# Side-chain changes in an antibody Fv modelled against a Pseudomonas ABM domain

The starting design was an antibody Fv that sat across a helix of an ABM domain-containing protein from Pseudomonas. Nothing was tested at the bench, and all structures and effects on binding described here were computed. Residues are numbered sequentially along each chain, without an antibody numbering scheme.

Target: MLKLAINTIELQAQMDDDLHMEILSLLNRIKRISPHCVKYNLTPNTSSDGWIIKFTWLDTASMRNHFSSESLQALLTLLVSRCSKLYFEETFSTLE

Starting design: VH: QVQLVQSGAEVVKPGASVKVSCKASGYTDDIYAMHWVRQAPGQGLEWIGSIMAAYEYKNYAQKFQGRATLTVDTSISTAYMELSRLRSDDTAVYYCTRWWIHSGRQVEVWGKGTTVTVSS VL: DIVMTQTPLSLSVTPGQPASISCKSSQSLVRSYGDTKLSWYLQKPGQSPQSLIYKLSNRYSGVPDRFSGSGSGTDFTLKISRVEAEDVGVYYCGQTYQKPYTFGSGTKVEIK

Predicted structure:
Amino acid sequence: MLKLAINTIELQAQMDDDLHMEILSLLNRIKRISPHCVKYNLTPNTSSDGWIIKFTWLDTASMRNHFSSESLQALLTLLVSRCSKLYFEETFSTLE
Amino acid sequence: QVQLVQSGAEVVKPGASVKVSCKASGYTDDIYAMHWVRQAPGQGLEWIGSIMAAYEYKNYAQKFQGRATLTVDTSISTAYMELSRLRSDDTAVYYCTRWWIHSGRQVEVWGKGTTVTVSS
Amino acid sequence: DIVMTQTPLSLSVTPGQPASISCKSSQSLVRSYGDTKLSWYLQKPGQSPQSLIYKLSNRYSGVPDRFSGSGSGTDFTLKISRVEAEDVGVYYCGQTYQKPYTFGSGTKVEIK
Repeated sequence: MLKLAINTIELQAQMDDDLHMEILSLLNRIKRISPHCVKYNLTPNTSSDGWIIKFTWLDTASMRNHFSSESLQALLTLLVSRCSKLYFEETFSTLE
Repeated sequence: QVQLVQSGAEVVKPGASVKVSCKASGYTDDIYAMHWVRQAPGQGLEWIGSIMAAYEYKNYAQKFQGRATLTVDTSISTAYMELSRLRSDDTAVYYCTRWWIHSGRQVEVWGKGTTVTVSS
Repeated sequence: DIVMTQTPLSLSVTPGQPASISCKSSQSLVRSYGDTKLSWYLQKPGQSPQSLIYKLSNRYSGVPDRFSGSGSGTDFTLKISRVEAEDVGVYYCGQTYQKPYTFGSGTKVEIK
């Protein structure tokens, strides 16, 4: 109840509008079809081409079930084909 | 079917500011980009800037940085472009254009334009 | 900034005949993943621009198939296979490869 699961994806990309829109559309789709997904963020990192995606989940099971979804496959396919320096992390947070 | 309705023509003095509105009618997705383009009399198209509506992620052409401000009000489906410290060479038709992805295809809609005349 | 150079500046075409408009960019518009970030627009007399083609060769919905786009990384062509009276106006190429987005100076197409 007090512990949220956070999936973080760090990436490098020269973000043009098409790529930006495609990423956001996939993130929004994941949020809409995943009832235990609390929120998502896409934010610039400190480097000029760095970006961070975060998904926040109500629990670890919900996050882990998402890893086999078609919507995540679509996102990962896009990221692998268009971005570089992909780094994946799972972390946990107490209720903020 | 989305249509963009822009605010009416403006006549303003040098040094003043103008705020042009662009309201989307019909169903709109939460994820879209709004671009602003202007066209001086007898001239071509000039990009001013863009805003990614859901996050208010903004970009401006260098010549407009510090003078142009792009905003959105999602509660009324309206985007705004404000241009300050107006000069006579800012006289132009100002267009909004909205684009997004629908069913794997890119969609783009243009407003009808707002004429801004800067007159001394 | 990426400079977009259009030729010709104007074009008079007999109805039913083909028309071809050239656009050149000062640098490649091709992304590493293969997309070419070139668009074409038409501004009919007294109207706002309308979008014809995105990503080099993709027609927007409702754009007749007599319009086609092609090109390389820096040299682009819009072709109209059979010009009709409704095709009159100023055609612009534009790039969405990097900001600021930039446009060609336009090509005016008229019926003679």

The heavy chain covered the helical face bearing target H20, M21 and L24, chiefly through I31, M52, Y55, Y57, W99 and I101. The light chain met the acidic residues D16, D17 and D18 at the beginning of that helix, forming salt bridges through R31, K37, K55 and K99. It also reached target Q14 in the preceding loop and R82 on another helix. Each variant was compared with its parent, the best design up to that point.

## Heavy-chain Y32F

The predicted effect of heavy-chain Y32F on binding was neutral. In CDR-H1, tyrosine and phenylalanine alike only grazed target M21, which suggested that the hydroxyl contributed little. The starting design remained the parent.

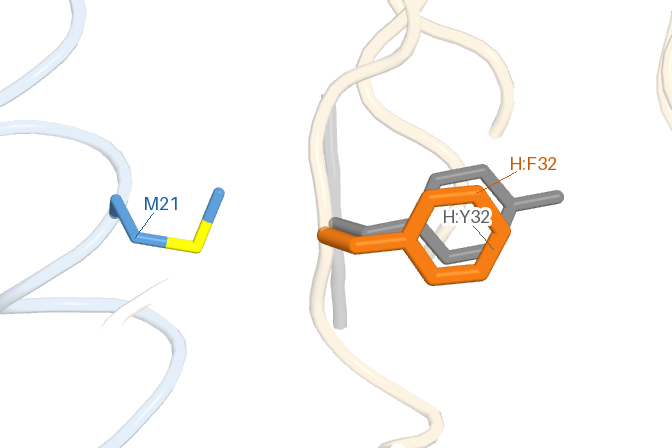
Heavy-chain Y32F beside target M21, with the old side chain in gray, the new one in orange and target residues in blue. Only one of the repeated predictions is pictured each time, with dashes for its possible hydrogen bonds; the text follows the consensus of the predictions, so the two can differ.

## Heavy-chain W100M

Checked in silico, heavy-chain W100M made little difference to binding and was not retained. This CDR-H3 position lay at the fringe of target M21 with either side chain, so the large indole ring apparently offered nothing that methionine could not.

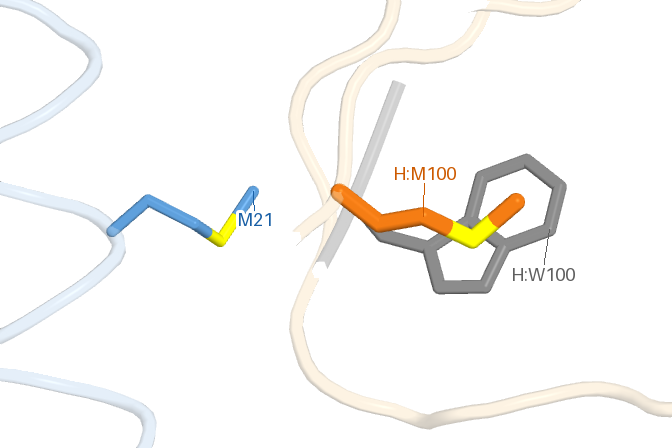
Heavy-chain W100M near target M21.

## Heavy-chain Y57F

In the heavy-chain Y57F variant, the modelled interaction with the target was preserved. Phenylalanine rested against target H20 and W51 just as tyrosine had, implying that this CDR-H2 contact did not depend on the hydroxyl. The parent was unchanged.

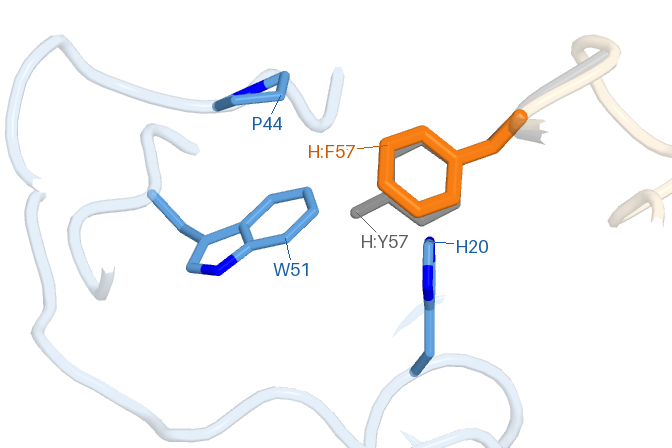
Heavy-chain Y57F with target H20, P44 and W51.

## Light-chain R31F/Y33W

Against the parent, the light-chain R31F/Y33W variant won on predicted affinity. In CDR-L1, R31 had formed a hydrogen bond to target Q14 and a salt bridge with D16, whereas F31 lay against both residues without those polar bonds. Y33 had hydrogen-bonded to target D16 and leaned on R82, while W33 spanned Q14 and R82. Elsewhere, light-chain K55 was no longer close to the like-charged target R82.

Broad rings can cover the flat amide and guanidinium groups of glutamine and arginine, which may have outweighed the loss of exposed polar bonds. Neither change could be credited alone, and both were carried forward.

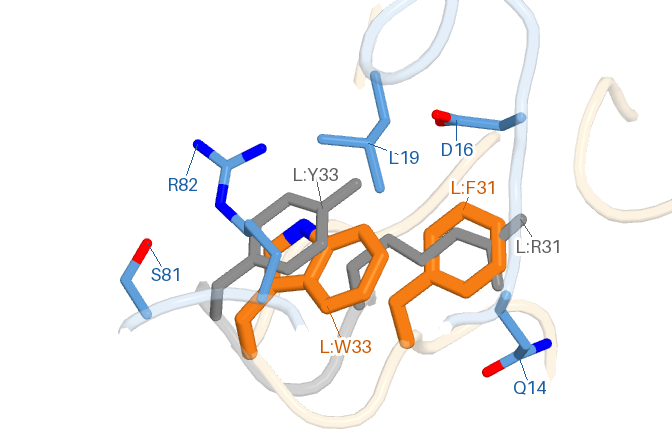
Light-chain R31F/Y33W with target Q14, D16, L19, S81 and R82.

## Heavy-chain Y57E with light-chain Y97D

The computed effect of heavy-chain Y57E with light-chain Y97D was severely detrimental. In the parent, heavy-chain Y57 had lain against target H20 and W51, and light-chain Y97, in CDR-L3, had hydrogen-bonded to Q14. The variant could not be placed reliably on the target, so its contacts were unknown. Replacing both rings with carboxylates plausibly removed packing and added repulsion from the acidic patch, but the responsibility could not be divided. The pair was discarded.

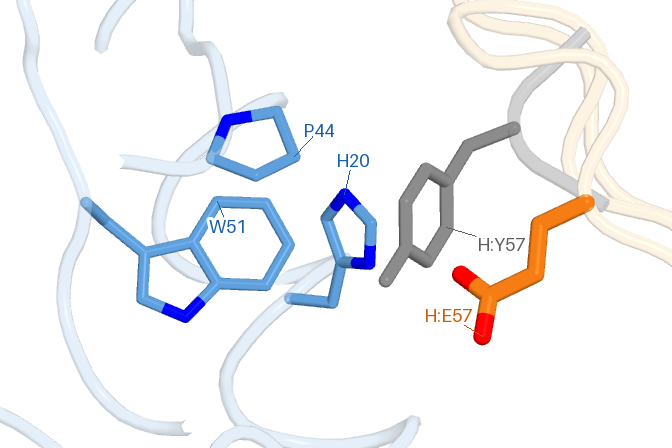
Heavy-chain Y57E with target H20, P44 and W51.

## Heavy-chain Y32P

In silico, heavy-chain Y32P looked like a step down in binding and was not kept. The faint contact with target M21 disappeared, while heavy-chain I31 lost its packing on M21 and heavy-chain M52 lost its packing on L24. Since phenylalanine had been tolerated, a ring here may have supported neighbouring residues, and proline may also have distorted the loop.

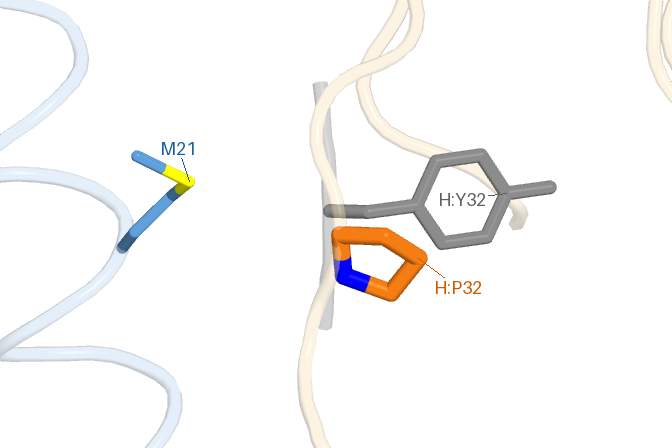
Heavy-chain Y32P near target M21.

## Heavy-chain Y32M/Y55F

In the heavy-chain Y32M/Y55F variant, the predicted interaction was weakened. M32 made no persistent contact with the target. In CDR-H2, F55 kept the contact of Y55 with target L24 and extended to Y40 and N41, but heavy-chain H35 lost its hydrogen bond to target D17, and heavy-chain M52 again left L24. The echo of Y32P was consistent with a supporting role for the ring at position 32, although neither change was isolated. The parent stood.

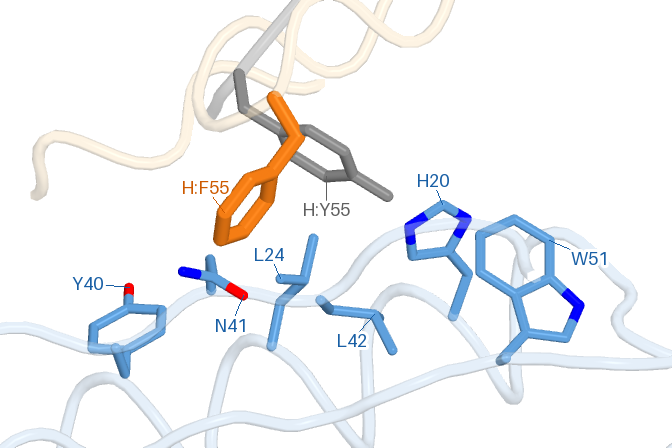
Heavy-chain Y55F with target H20, L24, Y40, N41 and W51.

## Light-chain W33D

Light-chain W33D roughly tied with the parent on predicted affinity. Aspartate gave up the contact with target Q14 but stayed against R82 and formed a salt bridge with it, while light-chain K55 gained a salt bridge with target D18. The new carboxylate also lay close to target D16 and D18, so attraction and repulsion may have cancelled. W33 was retained.

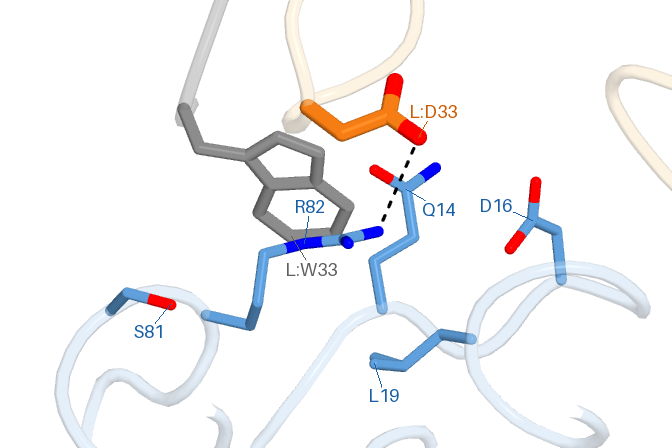
Light-chain W33D with target Q14, D16 and R82.

## Heavy-chain M52P

Heavy-chain M52P had a detrimental effect on modelled binding and was set aside. Methionine had reached from CDR-H2 across target H20, M21 and L24, whereas proline held no lasting contact. Other heavy-chain contacts went too: H35 with target D17, Y55 with L24, and Y57 with H20. A long, flexible, nonpolar side chain appeared to suit this helical face, and the short, rigid proline probably unsettled the surrounding loop.

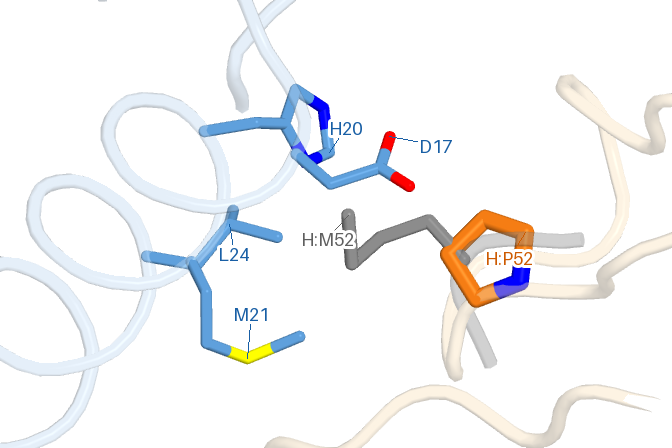
Heavy-chain M52P facing target D17, H20, M21 and L24.

## Light-chain W33M

Evaluated computationally, light-chain W33M appeared to be a poorer binder. Methionine touched target S81 and R82 instead of Q14 and R82. Light-chain K55 gained the same salt bridge with target D18 as in W33D, evidently without making up the loss. Methionine offered R82 neither a broad ring nor an opposite charge, which could explain why it fared worse than tryptophan while aspartate had not. The parent kept W33.

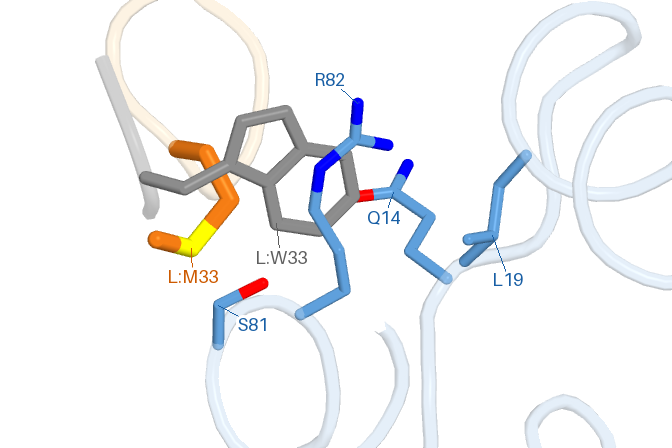
Light-chain W33M with target Q14, S81 and R82.

## Heavy-chain W99L

In the heavy-chain W99L variant, the computed interaction was strengthened. In the parent, this CDR-H3 tryptophan had packed only against target M21, whereas leucine reached both M21 and D17. These residues lie one helical turn apart, and a compact, branched side chain may have fitted between them more readily than an indole. This variant became the parent.

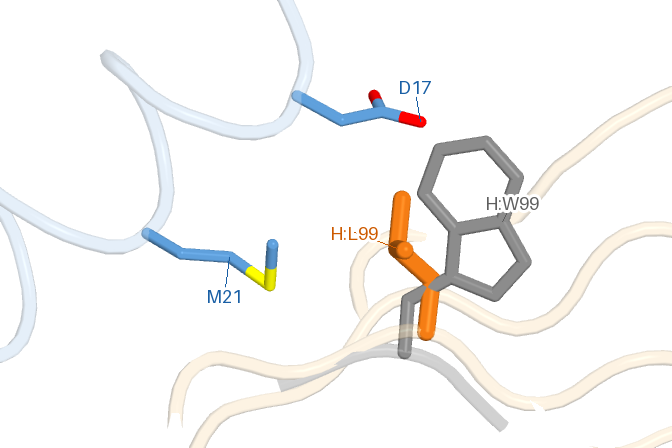
Heavy-chain W99L with target D17 and M21.

## Light-chain Y101L

Light-chain Y101L was about level with its parent in predicted affinity and was not adopted. The CDR-L3 tyrosine had hydrogen-bonded to target D17, and leucine made no consistent contact. That bond therefore seemed dispensable, perhaps because D17 had other partners in the heavy chain.

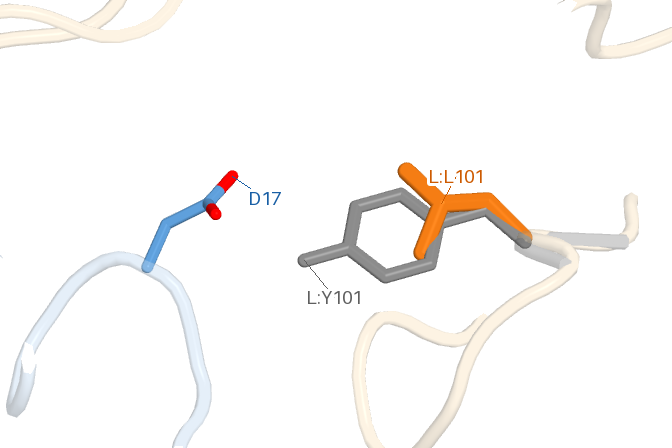
Light-chain Y101L near target D17.

## Light-chain F31D

The effect of light-chain F31D on predicted binding was strongly unfavorable. Packing against target Q14 and D16 was lost, and the new carboxylate sat near that of D16. Light-chain K37 also lost its packing on D16, and light-chain K55 came close to the like-charged target R82. Both arginine and phenylalanine had covered D16 without repelling it, so lost packing and charge repulsion probably acted together. F31 stayed.

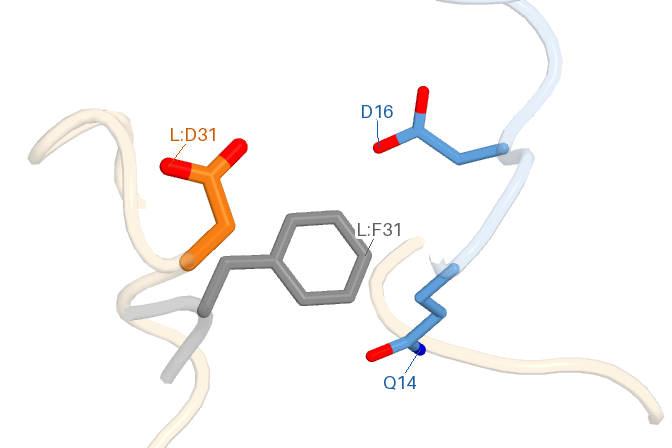
Light-chain F31D with target Q14 and D16.

## Light-chain W33F

In the model, light-chain W33F looked like a downgrade in binding and was not carried forward. Tryptophan had rested on target R82 in this parent, and phenylalanine touched both S81 and R82. Light-chain S32 gained a hydrogen bond to target Q14, while heavy-chain L99 lost contact with D17. These contacts did not clearly explain the result, though the smaller ring may have been a weaker partner for arginine.

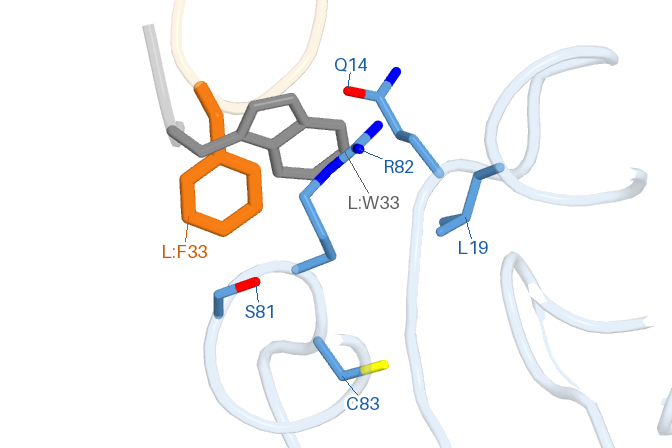
Light-chain W33F with target Q14, S81 and R82.

## Heavy-chain Y55D

With heavy-chain Y55D, the interaction with the target was predicted to be stronger, and the change was kept. In this parent, tyrosine had hydrogen-bonded to target H20 and packed against H20 and L24. Aspartate kept only the hydrogen bond, while heavy-chain A33 gained contact with target D17. A carboxylate is a good partner for histidine, and the smaller side chain may have let the heavy chain settle closer to the helix.

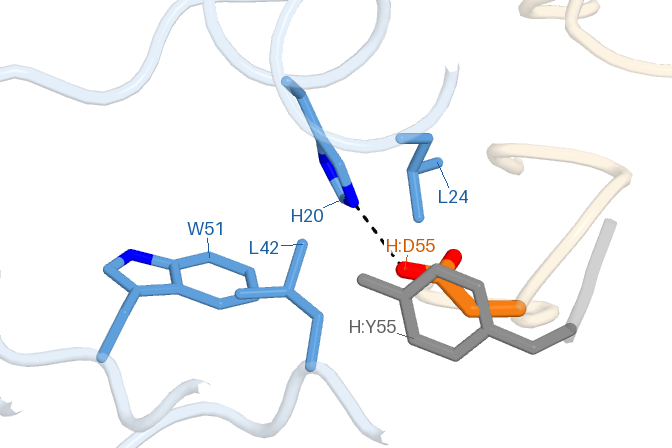
Heavy-chain Y55D with target H20, L24, L42 and W51.

## The final design

The best design overall combined light-chain R31F/Y33W with heavy-chain Y55D/W99L. Its predicted binding was far better than that of the starting design, and its interface was modelled with confidence.

Final design: VH: QVQLVQSGAEVVKPGASVKVSCKASGYTDDIYAMHWVRQAPGQGLEWIGSIMAADEYKNYAQKFQGRATLTVDTSISTAYMELSRLRSDDTAVYYCTRLWIHSGRQVEVWGKGTTVTVSS VL: DIVMTQTPLSLSVTPGQPASISCKSSQSLVFSWGDTKLSWYLQKPGQSPQSLIYKLSNRYSGVPDRFSGSGSGTDFTLKISRVEAEDVGVYYCGQTYQKPYTFGSGTKVEIK

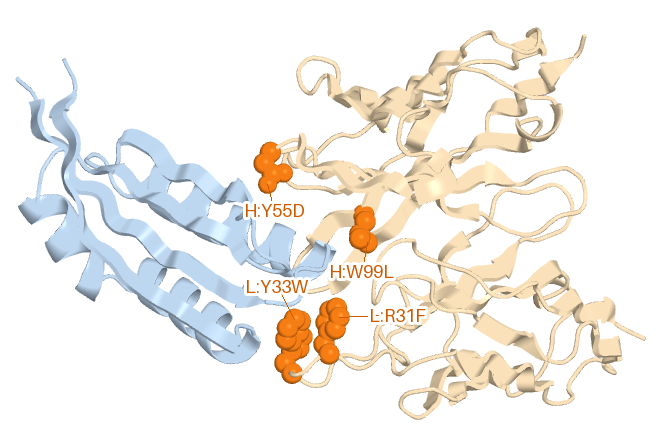
The final complex, with the target in pale blue, the binder in pale orange and the side chains that differ from the start as orange spheres.

## What the predictions favored

On the helical face formed by target D17, H20, M21 and L24, the predictions favored nonpolar packing from heavy-chain I31, M52, L99 and I101, with leucine preferred to tryptophan at position 99. Target H20 was suited by a short hydrogen-bonding partner at heavy-chain position 55 and a ring at position 57, which also reached target W51.

Around the acidic patch, the favored arrangement placed light-chain F31 over target Q14 and D16, with light-chain K37 and K55 supplying positive charge and heavy-chain H35 bonding to target D17. Against target R82, light-chain position 33 did best with tryptophan or, about equally, aspartate, and worse with methionine or phenylalanine. Heavy-chain position 32 appeared to prefer a ring despite making little contact.

The predictions argued against proline at heavy-chain positions 32 and 52, and most strongly against aspartate at light-chain position 31 or acids introduced together at heavy-chain 57 and light-chain 97. Negative charge was tolerated or favored where it had a partner such as target R82 or H20, and was best avoided where it faced D16 without one.